A binder for this site on a DUF2218 domain-containing protein from Burkholderia faces a mixed chemical problem. The surface, largely helical, sets acidic and basic side chains among aromatic and aliphatic ones, so an antibody must cover the nonpolar parts without stranding the charges beside them.

Target sequence: MTARTMPNAQPAPFVSTAELTLPQADRVLFKLCKHYAIKVPVVFDEHRATVDFPYGVCRMLRTDDQLSLRCEADAADKLAQIQYVMDEHLALMSRNRQLVVEWQRA

Starting antibody Fv: VH: QVQLVQSGAEVKKPGASVKVSCKASGYNFTDYRMNWVRQATGQGLEWMGWIYEEGGQTGYAQKFQGRVTMTRNTSISTAYMELSSLRSEDTAVYYCARADDSPGPAILAYWGQGTTVTVSS VL: QSVLTQPPSVSAAPGQKVTISCSGSSSNFERGTFSWYQQLPGTAPKLLIYDNNKRPSGIPDRFSGSKSGTSATLGITGLQTGDEADYYCGTAGDNRNNPLVFGGGTKLTVL

Backbone model:
């Protein structure tokens, strides 16, 4: 038996979620994913996306004009960094400076 | 190689406006935001605002809201910053800097050479 | 009001090590990554460190960065006279209307 730390024994990730209603959410999701793909790995289609940030991951699911977000990181400050980046870019791509994303810790 | 080349020095009187240009090359202009940062003589760096070249959206520092206008002409890969109602305290070197913030916080990886604006009566 | 505080000046002899601190006034800086900019006399700032501790191509490994909470540190080893410059930290601000906050700057003198 190996007494060493195993990869699957890591602490549970820090997780937050948000739900948004956005006009033209299909266009917002597309613009957001294209913009992120300049710098980081993104796998996406018309309905879902996974963005692999250096500091964690954000998964998105779109149903009509509803966008569901789930972000994960291995530290609280990294999770907050993902939230900040998502807040800024969702406002940018939706052309709504007043957009408020209400994050919930899971 | 990314280059940002700014327009030349300006001398203005109080109450006038100045418009500084920043011509970009070596990258896809509309993929990034351009930031404007100023530095008065012997002072630190002061962020003024950004423009997203693709859509033309802007975000201005509250200190400059109402006096600054940032625009671009994507056909010639050029960003502009216009500051109106100039005062002597607006005397500074004005820089354009490309944000490398996709993804992440604003990181100013590339800077123009700076444009000196002198406001004197 | 959110500020990044740096010492106004630091000095050290050629070949020695120096550190430059950058202390945030708000817990909001805990979420951000720090960057550092070198400004040689008469020139535009140059990105020196990004994402707390990463160097752009062309920046030697004697420049290093770290973050602890709302504070960051720039380390420079093997000091050279050409390192005399102003050094600025920067990080994300509180909101979209202030997405980038700079520290006040630190003048490094190599004696």
């Amino acid at each position: 038996m190996t007494a060493r730390t195993m990869p699957n024994a890591q602490p549970a990730p820090f997780v937050s979620t948000a739900e948004l209603t956005l006009p033209q959410a299909d266009r917002v999701l597309f613009k957001l994913c294209k913009h992120y793909a300049i710098k980081v790995p993104v796998v996406f289609d018309e309905h879902r996306a996974t963005v692999d940030f250096p500091y964690g991951v954000c998964r998105m699911l779109r149903t009509d004009d509803q966008l569901s977000l789930r972000c994960e990181a291995d530290a609280a400050d990294k999770l907050a960094q993902i939230q900040y980046v998502m807040d800024e870019h969702l406002a940018l791509m939706s052309r709504n400076r007043q957009l408020v994303v209400e994050w919930q810790r899971a | 190689q990314v280059q940002l080349v700014q327009s030349g020095a300006e001398v203005k009187k109080p109450g006038a406006s100045v418009k500084v240009s920043c011509k970009a090359s070596g990258y896809n202009f509309t993929d990034y935001r351009m930031n404007w940062v100023r530095q008065a003589t012997g002072q630190g760096l002061e962020w003024m605002g950004w423009i997203y070249e693709e859509g033309g959206q802007t975000g201005y520092a509250q200190k400059f809201q109402g006096r600054v206008t940032m625009t671009r002409n994507t056909s010639i890969s050029t960003a502009y910053m216009e500051l109106s109602s100039l005062r002597s305290e607006d005397t500074a070197v004005y820089y354009c800097a490309r944000a490398d913030d996709s993804p992440g916080p604003a990181i100013l990886a590339y800077w123009g050479q700076g444009t000196t604006v002198t406001v004197s009566s | 009001q959110s500020v990044l505080t740096q010492p106004p000046s630091v000095s050290a002899a050629p070949g020695q090590k120096v550190t430059i601190s950058c202390s945030g006034s708000s817990s909001n800086f805990e979420r951000g990554t720090f960057s550092w900019y070198q400004q040689l006399p008469g020139t535009a700032p140059k990105l020196l460190i990004y994402d707390n501790n990463k160097r752009p191509s062309g920046i030697p490994d004697r420049f290093s960065g770290s973050k602890s909470g709302t504070s960051a540190t720039l380390g420079i080893t093997g000091l050279q006279t050409g390192d005399e410059a102003d050094y600025y930290c920067g990080t994300a601000g509180d909101n979209r209307n202030n997405p980038l906050v700079f520290g006040g700057g630190t003048k490094l003198t190599v004696l």

Every structure and binding outcome here is computed, not measured. Binder residues carry the prefix VH or VL, unprefixed residues belong to the target, and numbering is sequential along each chain. Each round is compared with the parent sequence, the best design so far.

## Round 1: VH R33K + VL R96I

Given VH R33K + VL R96I, the model expects diminished binding. Lysine at VH 33 keeps the salt bridge to E88. Isoleucine at VL 96 rests against E88 but gives up the arginine's hydrogen bonds to the backbone of D87, R97 and L99. That loss is a plausible cause, though the replacements are not separated.

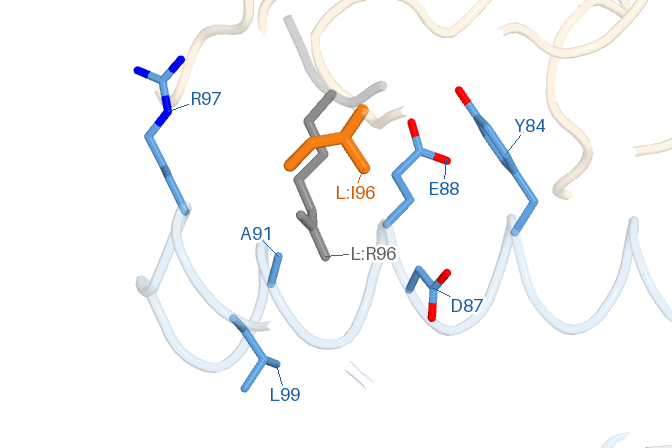
VL R96I near target D87, E88, R97 and L99, with the old side chain gray, the new one orange and target residues blue. Here and below, any dashes link polar atoms that lie close in one sampled model; the discussion ignores those that don't recur across predictions.

## Round 2: VL R31Y

If VL R31Y is made, the antibody is predicted to bind far worse. The arginine lies against A80 and Y84. The variant cannot be placed reliably on the target, so contacts offer no explanation.

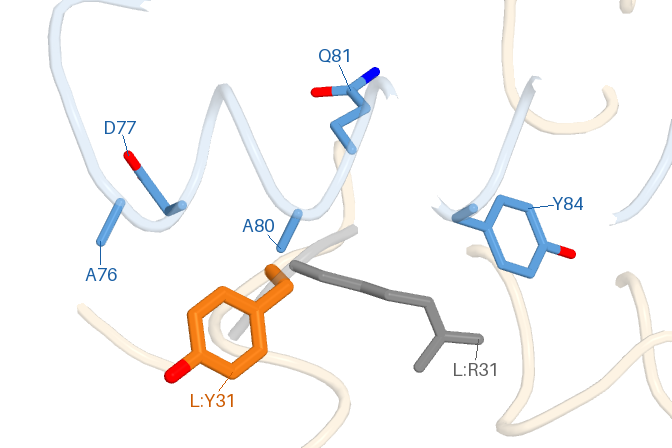
VL R31Y with target D77, A80, Q81 and Y84.

## Round 3: VH D31L

The VH D31L form is modelled to grip the target far less tightly. Leucine touches I38, as aspartate does, and adds a backbone hydrogen bond to H35, while VH Y52 stops packing against H35. These modest changes do not account for so large a drop.

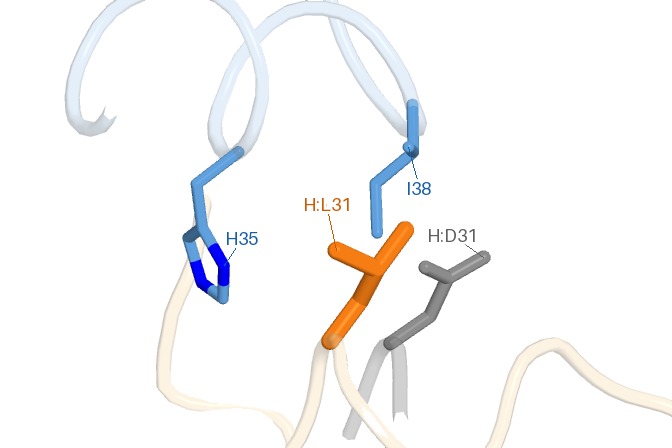
VH D31L beside target H35 and I38.

## Round 4: VH G55D

The predicted affinity of VH G55D comes out ahead of the parent sequence. Glycine offers R95 only a backbone hydrogen bond, whereas aspartate lies against it and forms a salt bridge. Charge pairing probably explains the gain, and the replacement is carried forward.

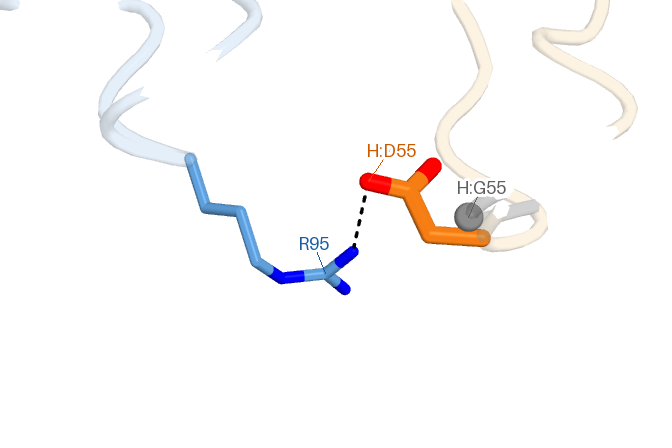
VH G55D beside target R95.

## Round 5: VH Q57I + VL R96L

Given VH Q57I + VL R96L, expected binding is greatly diminished. Isoleucine still touches R95 but lacks the glutamine's hydrogen bond to the L92 backbone. Leucine still touches E88 and A91 but loses the arginine's bonds to the R97 and L99 backbone. Aliphatic side chains cannot donate to backbone carbonyls, which may be the cost at either position.

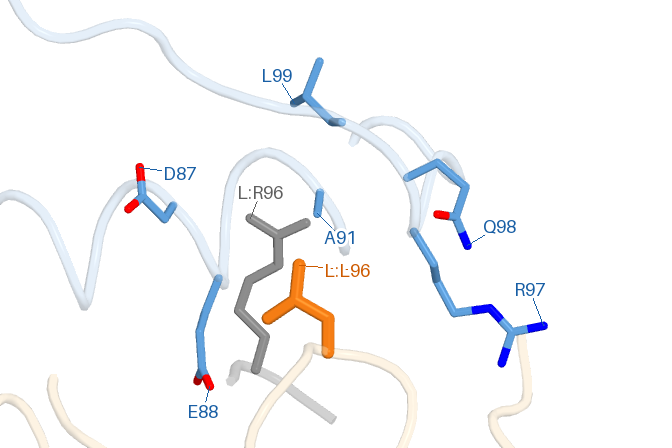
VL R96L among target E88, A91, R97 and L99.

## Round 6: VH R33Y

If VH R33Y is made, computed binding is worse. Tyrosine keeps the contact with L92 and hydrogen-bonds to H89, but the salt bridge to E88 disappears. The arginine's charge seems worth having despite the like charge of nearby R97.

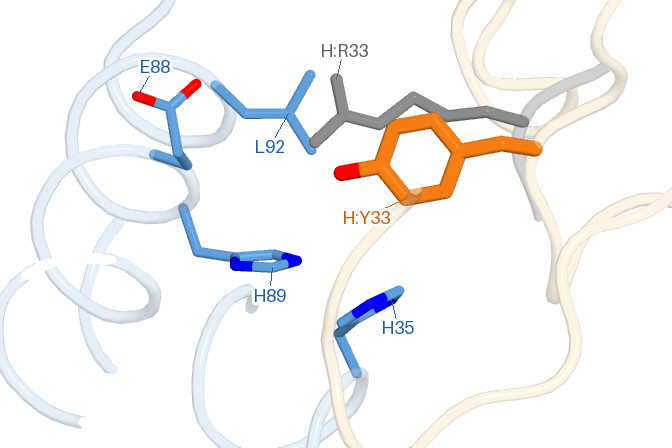
VH R33Y with target H35, E88, H89 and L92.

## Round 7: VH S102I + VH A109D

The VH S102I + VH A109D form is predicted to hold the target more tightly, and becomes the parent sequence. Serine only grazes the surface, while isoleucine settles against H35, Y36, I38 and K39, and neighbouring VH D101 gains a hydrogen bond to H89. VH 109 makes no lasting contact in either form. Added nonpolar packing is a reasonable explanation, but neither replacement is tested alone.

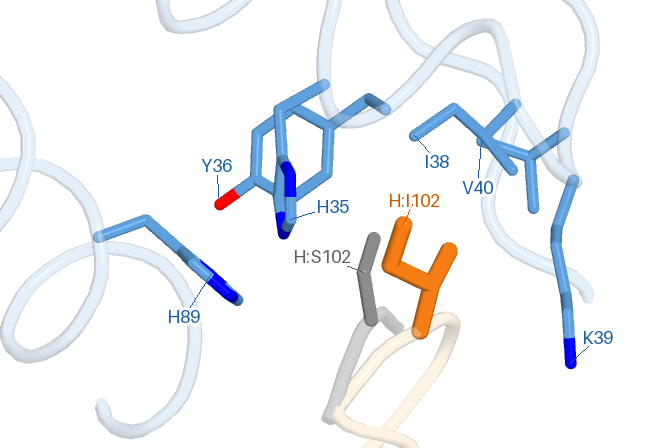
VH S102I among target H35, Y36, I38 and K39.

## Round 8: VH D101G + VH I102E

Set against the parent sequence, VH D101G + VH I102E falls behind in predicted affinity. Glycine forfeits the aspartate's hydrogen bonds to H35 and H89. Glutamate bonds to H89 and still touches K39, but abandons the isoleucine's contacts with H35, Y36 and I38. Either loss could matter.

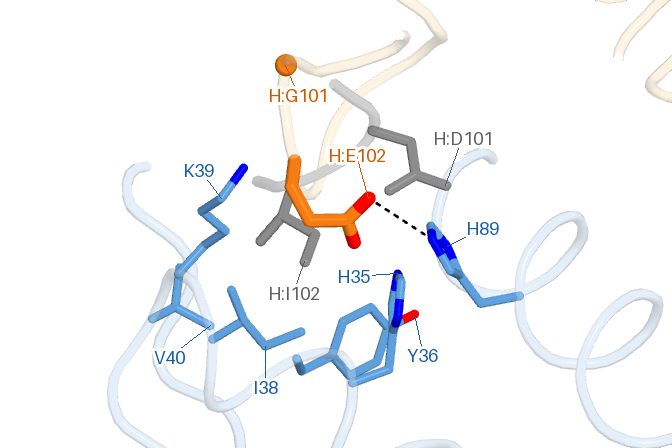
VH D101G + VH I102E with target H35, Y36, I38, K39 and H89.

## Round 9: VL R96H

Given VL R96H, the model expects essentially unaltered binding. Histidine preserves the hydrogen bonds to R97 and L99, adds another to E88, and touches D87, A91 and R97. A different polar side chain can apparently stand in for arginine, but the parent sequence is retained.

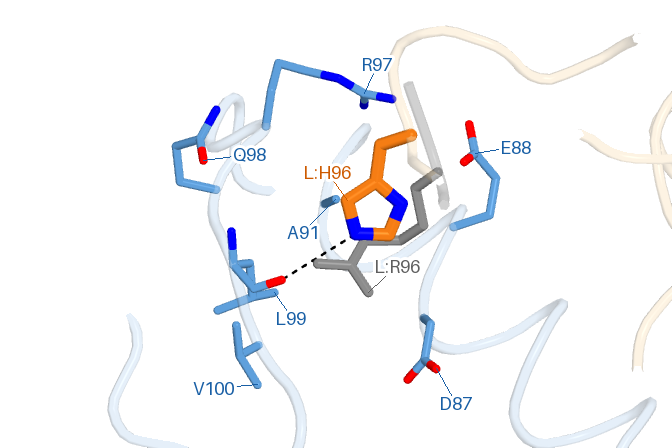
VL R96H among target D87, E88, A91, R97 and L99.

## Round 10: VH D101E + VL A92H

If VH D101E + VL A92H is made, the antibody is predicted to bind about equally well, and neither replacement is kept. Glutamate loses the aspartate's hydrogen bonds to H35 and H89, merely brushing V85 and H89. Histidine meets Y84 as alanine does. Either those bonds contribute little or the replacements offset each other.

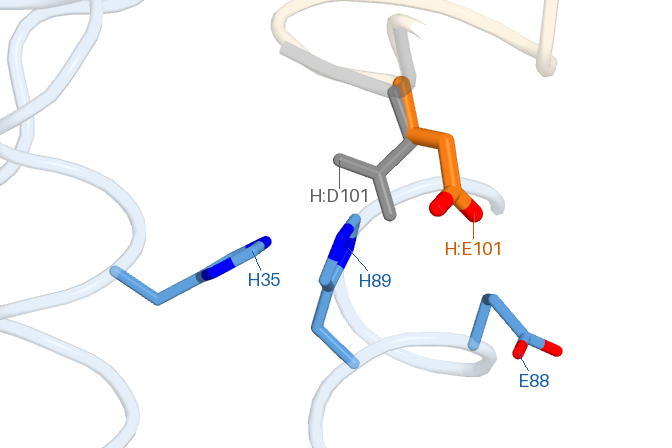
VH D101E near target H35, E88 and H89.

## Round 11: VL N95I

The VL N95I form grips about as tightly in the model and is not adopted. Asparagine has no persistent contact, whereas isoleucine reaches Y84, D87 and E88. Covering carboxylates with hydrocarbon may cost as much as the new packing earns.

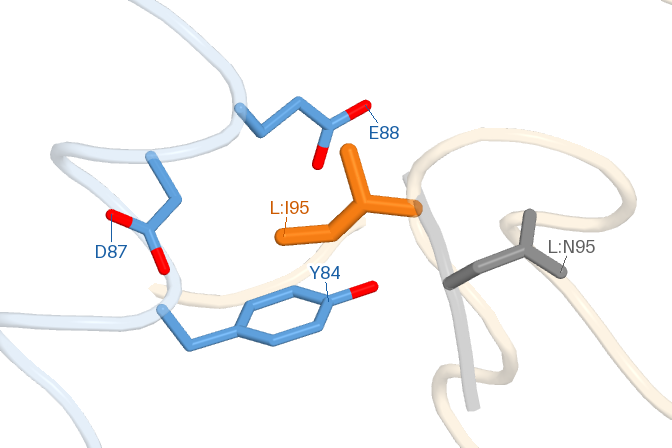
VL N95I beside target Y84, D87 and E88.

## Round 12: VL N97D

The computed affinity of VL N97D comes out roughly even, so the parent sequence stands. A hydrogen bond to target R97 becomes a salt bridge. Charged groups must shed water to pair, which may cancel the added attraction here.

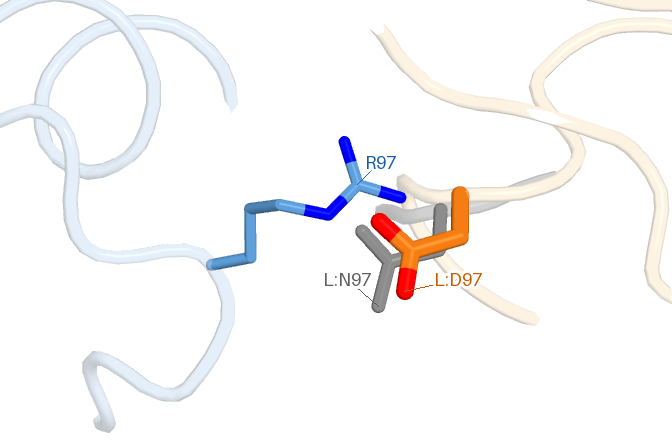
VL N97D beside target R97.

## Round 13: VH R33D

Given VH R33D, predicted binding is sharply diminished. Aspartate keeps neither the arginine's salt bridge to E88 nor its contact with L92. The antibody shifts on the target, and VH I102 leaves H35 and I38. Repulsion from E88 could explain why reversing the charge costs more than removing it with tyrosine.

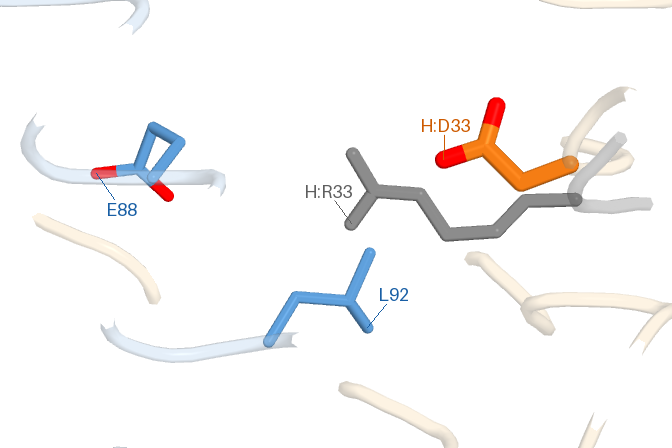
VH R33D with target E88 and L92.

## Round 14: VH P103L

If VH P103L is made, the antibody is expected to bind better, and the replacement joins the parent sequence. Proline contacts P54 and Y55, while leucine contacts K39 and P54. The backbone hydrogen bond to Y55 passes from VH 103 to VH I102, which also gains V40 and loses I38. Removing the proline ring may let the loop seat more comfortably.

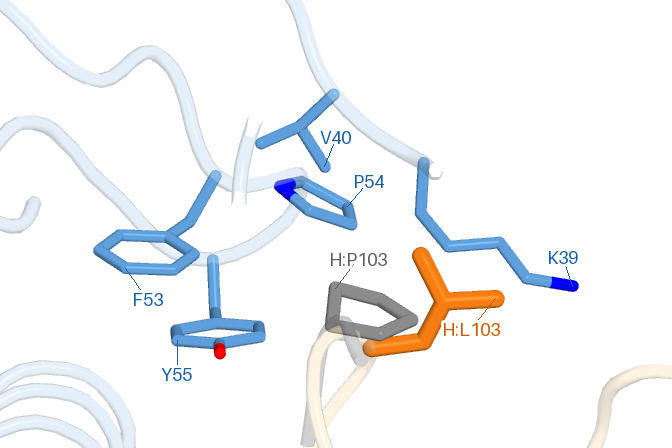
VH P103L among target K39, V40, F53, P54 and Y55.

## Round 15: VH G104A

The VH G104A form is predicted to grip less tightly. Glycine skims Y55, Q81 and V85, and alanine makes no stable contact. Elsewhere, VH Y32 loses K39 and VH Y52 loses M93. The loop may need glycine's small size or backbone freedom.

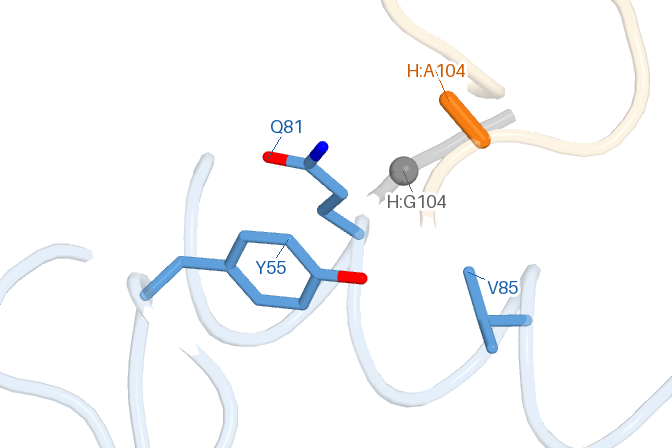
VH G104A near target Y55, Q81 and V85.

## Round 16: VH W50E

In modelled affinity, VH W50E trails the parent sequence. Tryptophan lies against L92 and R97, but glutamate holds neither, even though R97 is oppositely charged. The salt bridge from VH R33 to E88 also goes, suggesting that the ring both covers the target and supports that pairing.

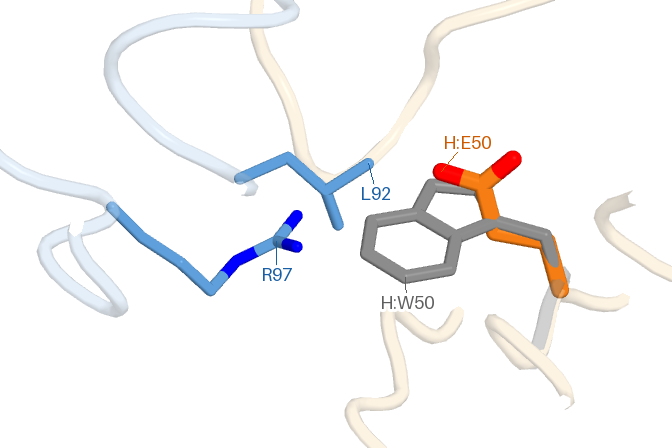
VH W50E with target L92 and R97.

## What the target wants

The best design carries VH G55D + VH S102I + VH P103L + VH A109D. It is predicted to bind far better than the start, through a confidently modelled interface.

Final sequence: VH: QVQLVQSGAEVKKPGASVKVSCKASGYNFTDYRMNWVRQATGQGLEWMGWIYEEDGQTGYAQKFQGRVTMTRNTSISTAYMELSSLRSEDTAVYYCARADDILGPAILDYWGQGTTVTVSS VL: QSVLTQPPSVSAAPGQKVTISCSGSSSNFERGTFSWYQQLPGTAPKLLIYDNNKRPSGIPDRFSGSKSGTSATLGITGLQTGDEADYYCGTAGDNRNNPLVFGGGTKLTVL

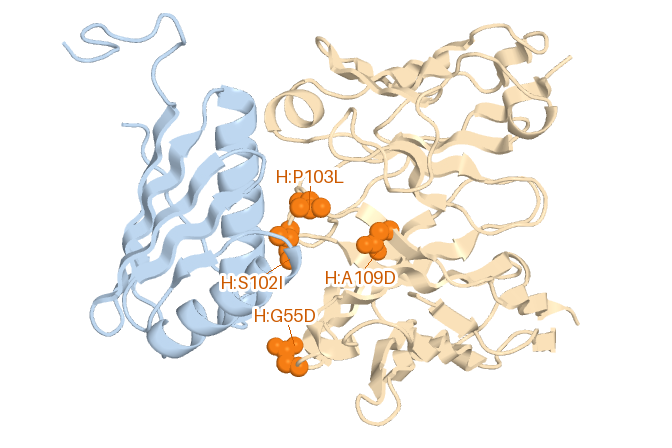
The whole final complex, with the target pale blue, the binder pale orange and side chains that differ from the start as orange spheres.

The predictions favor complementary charges at particular places: arginine at VH 33 facing E88, and aspartate at VH 55 facing R95. VH D100 also pairs with K39, although it is never varied. They favor bulky nonpolar side chains elsewhere: tryptophan at VH 50 over L92, leucine at VH 103 against K39 and P54, and probably isoleucine at VH 102 against H35, Y36, K39 and V40. VL 96 appears to suit a hydrogen-bonding residue, either arginine or histidine.

They also favor keeping VH D31, VH G104 and VL R31, though the reasons are less clear. They argue against acids at VH 33 and VH 50 and, on evidence from paired replacements only, against aliphatic residues at VH 57 and VL 96. Extra contacts alone, as at VL 95, need not raise predicted affinity.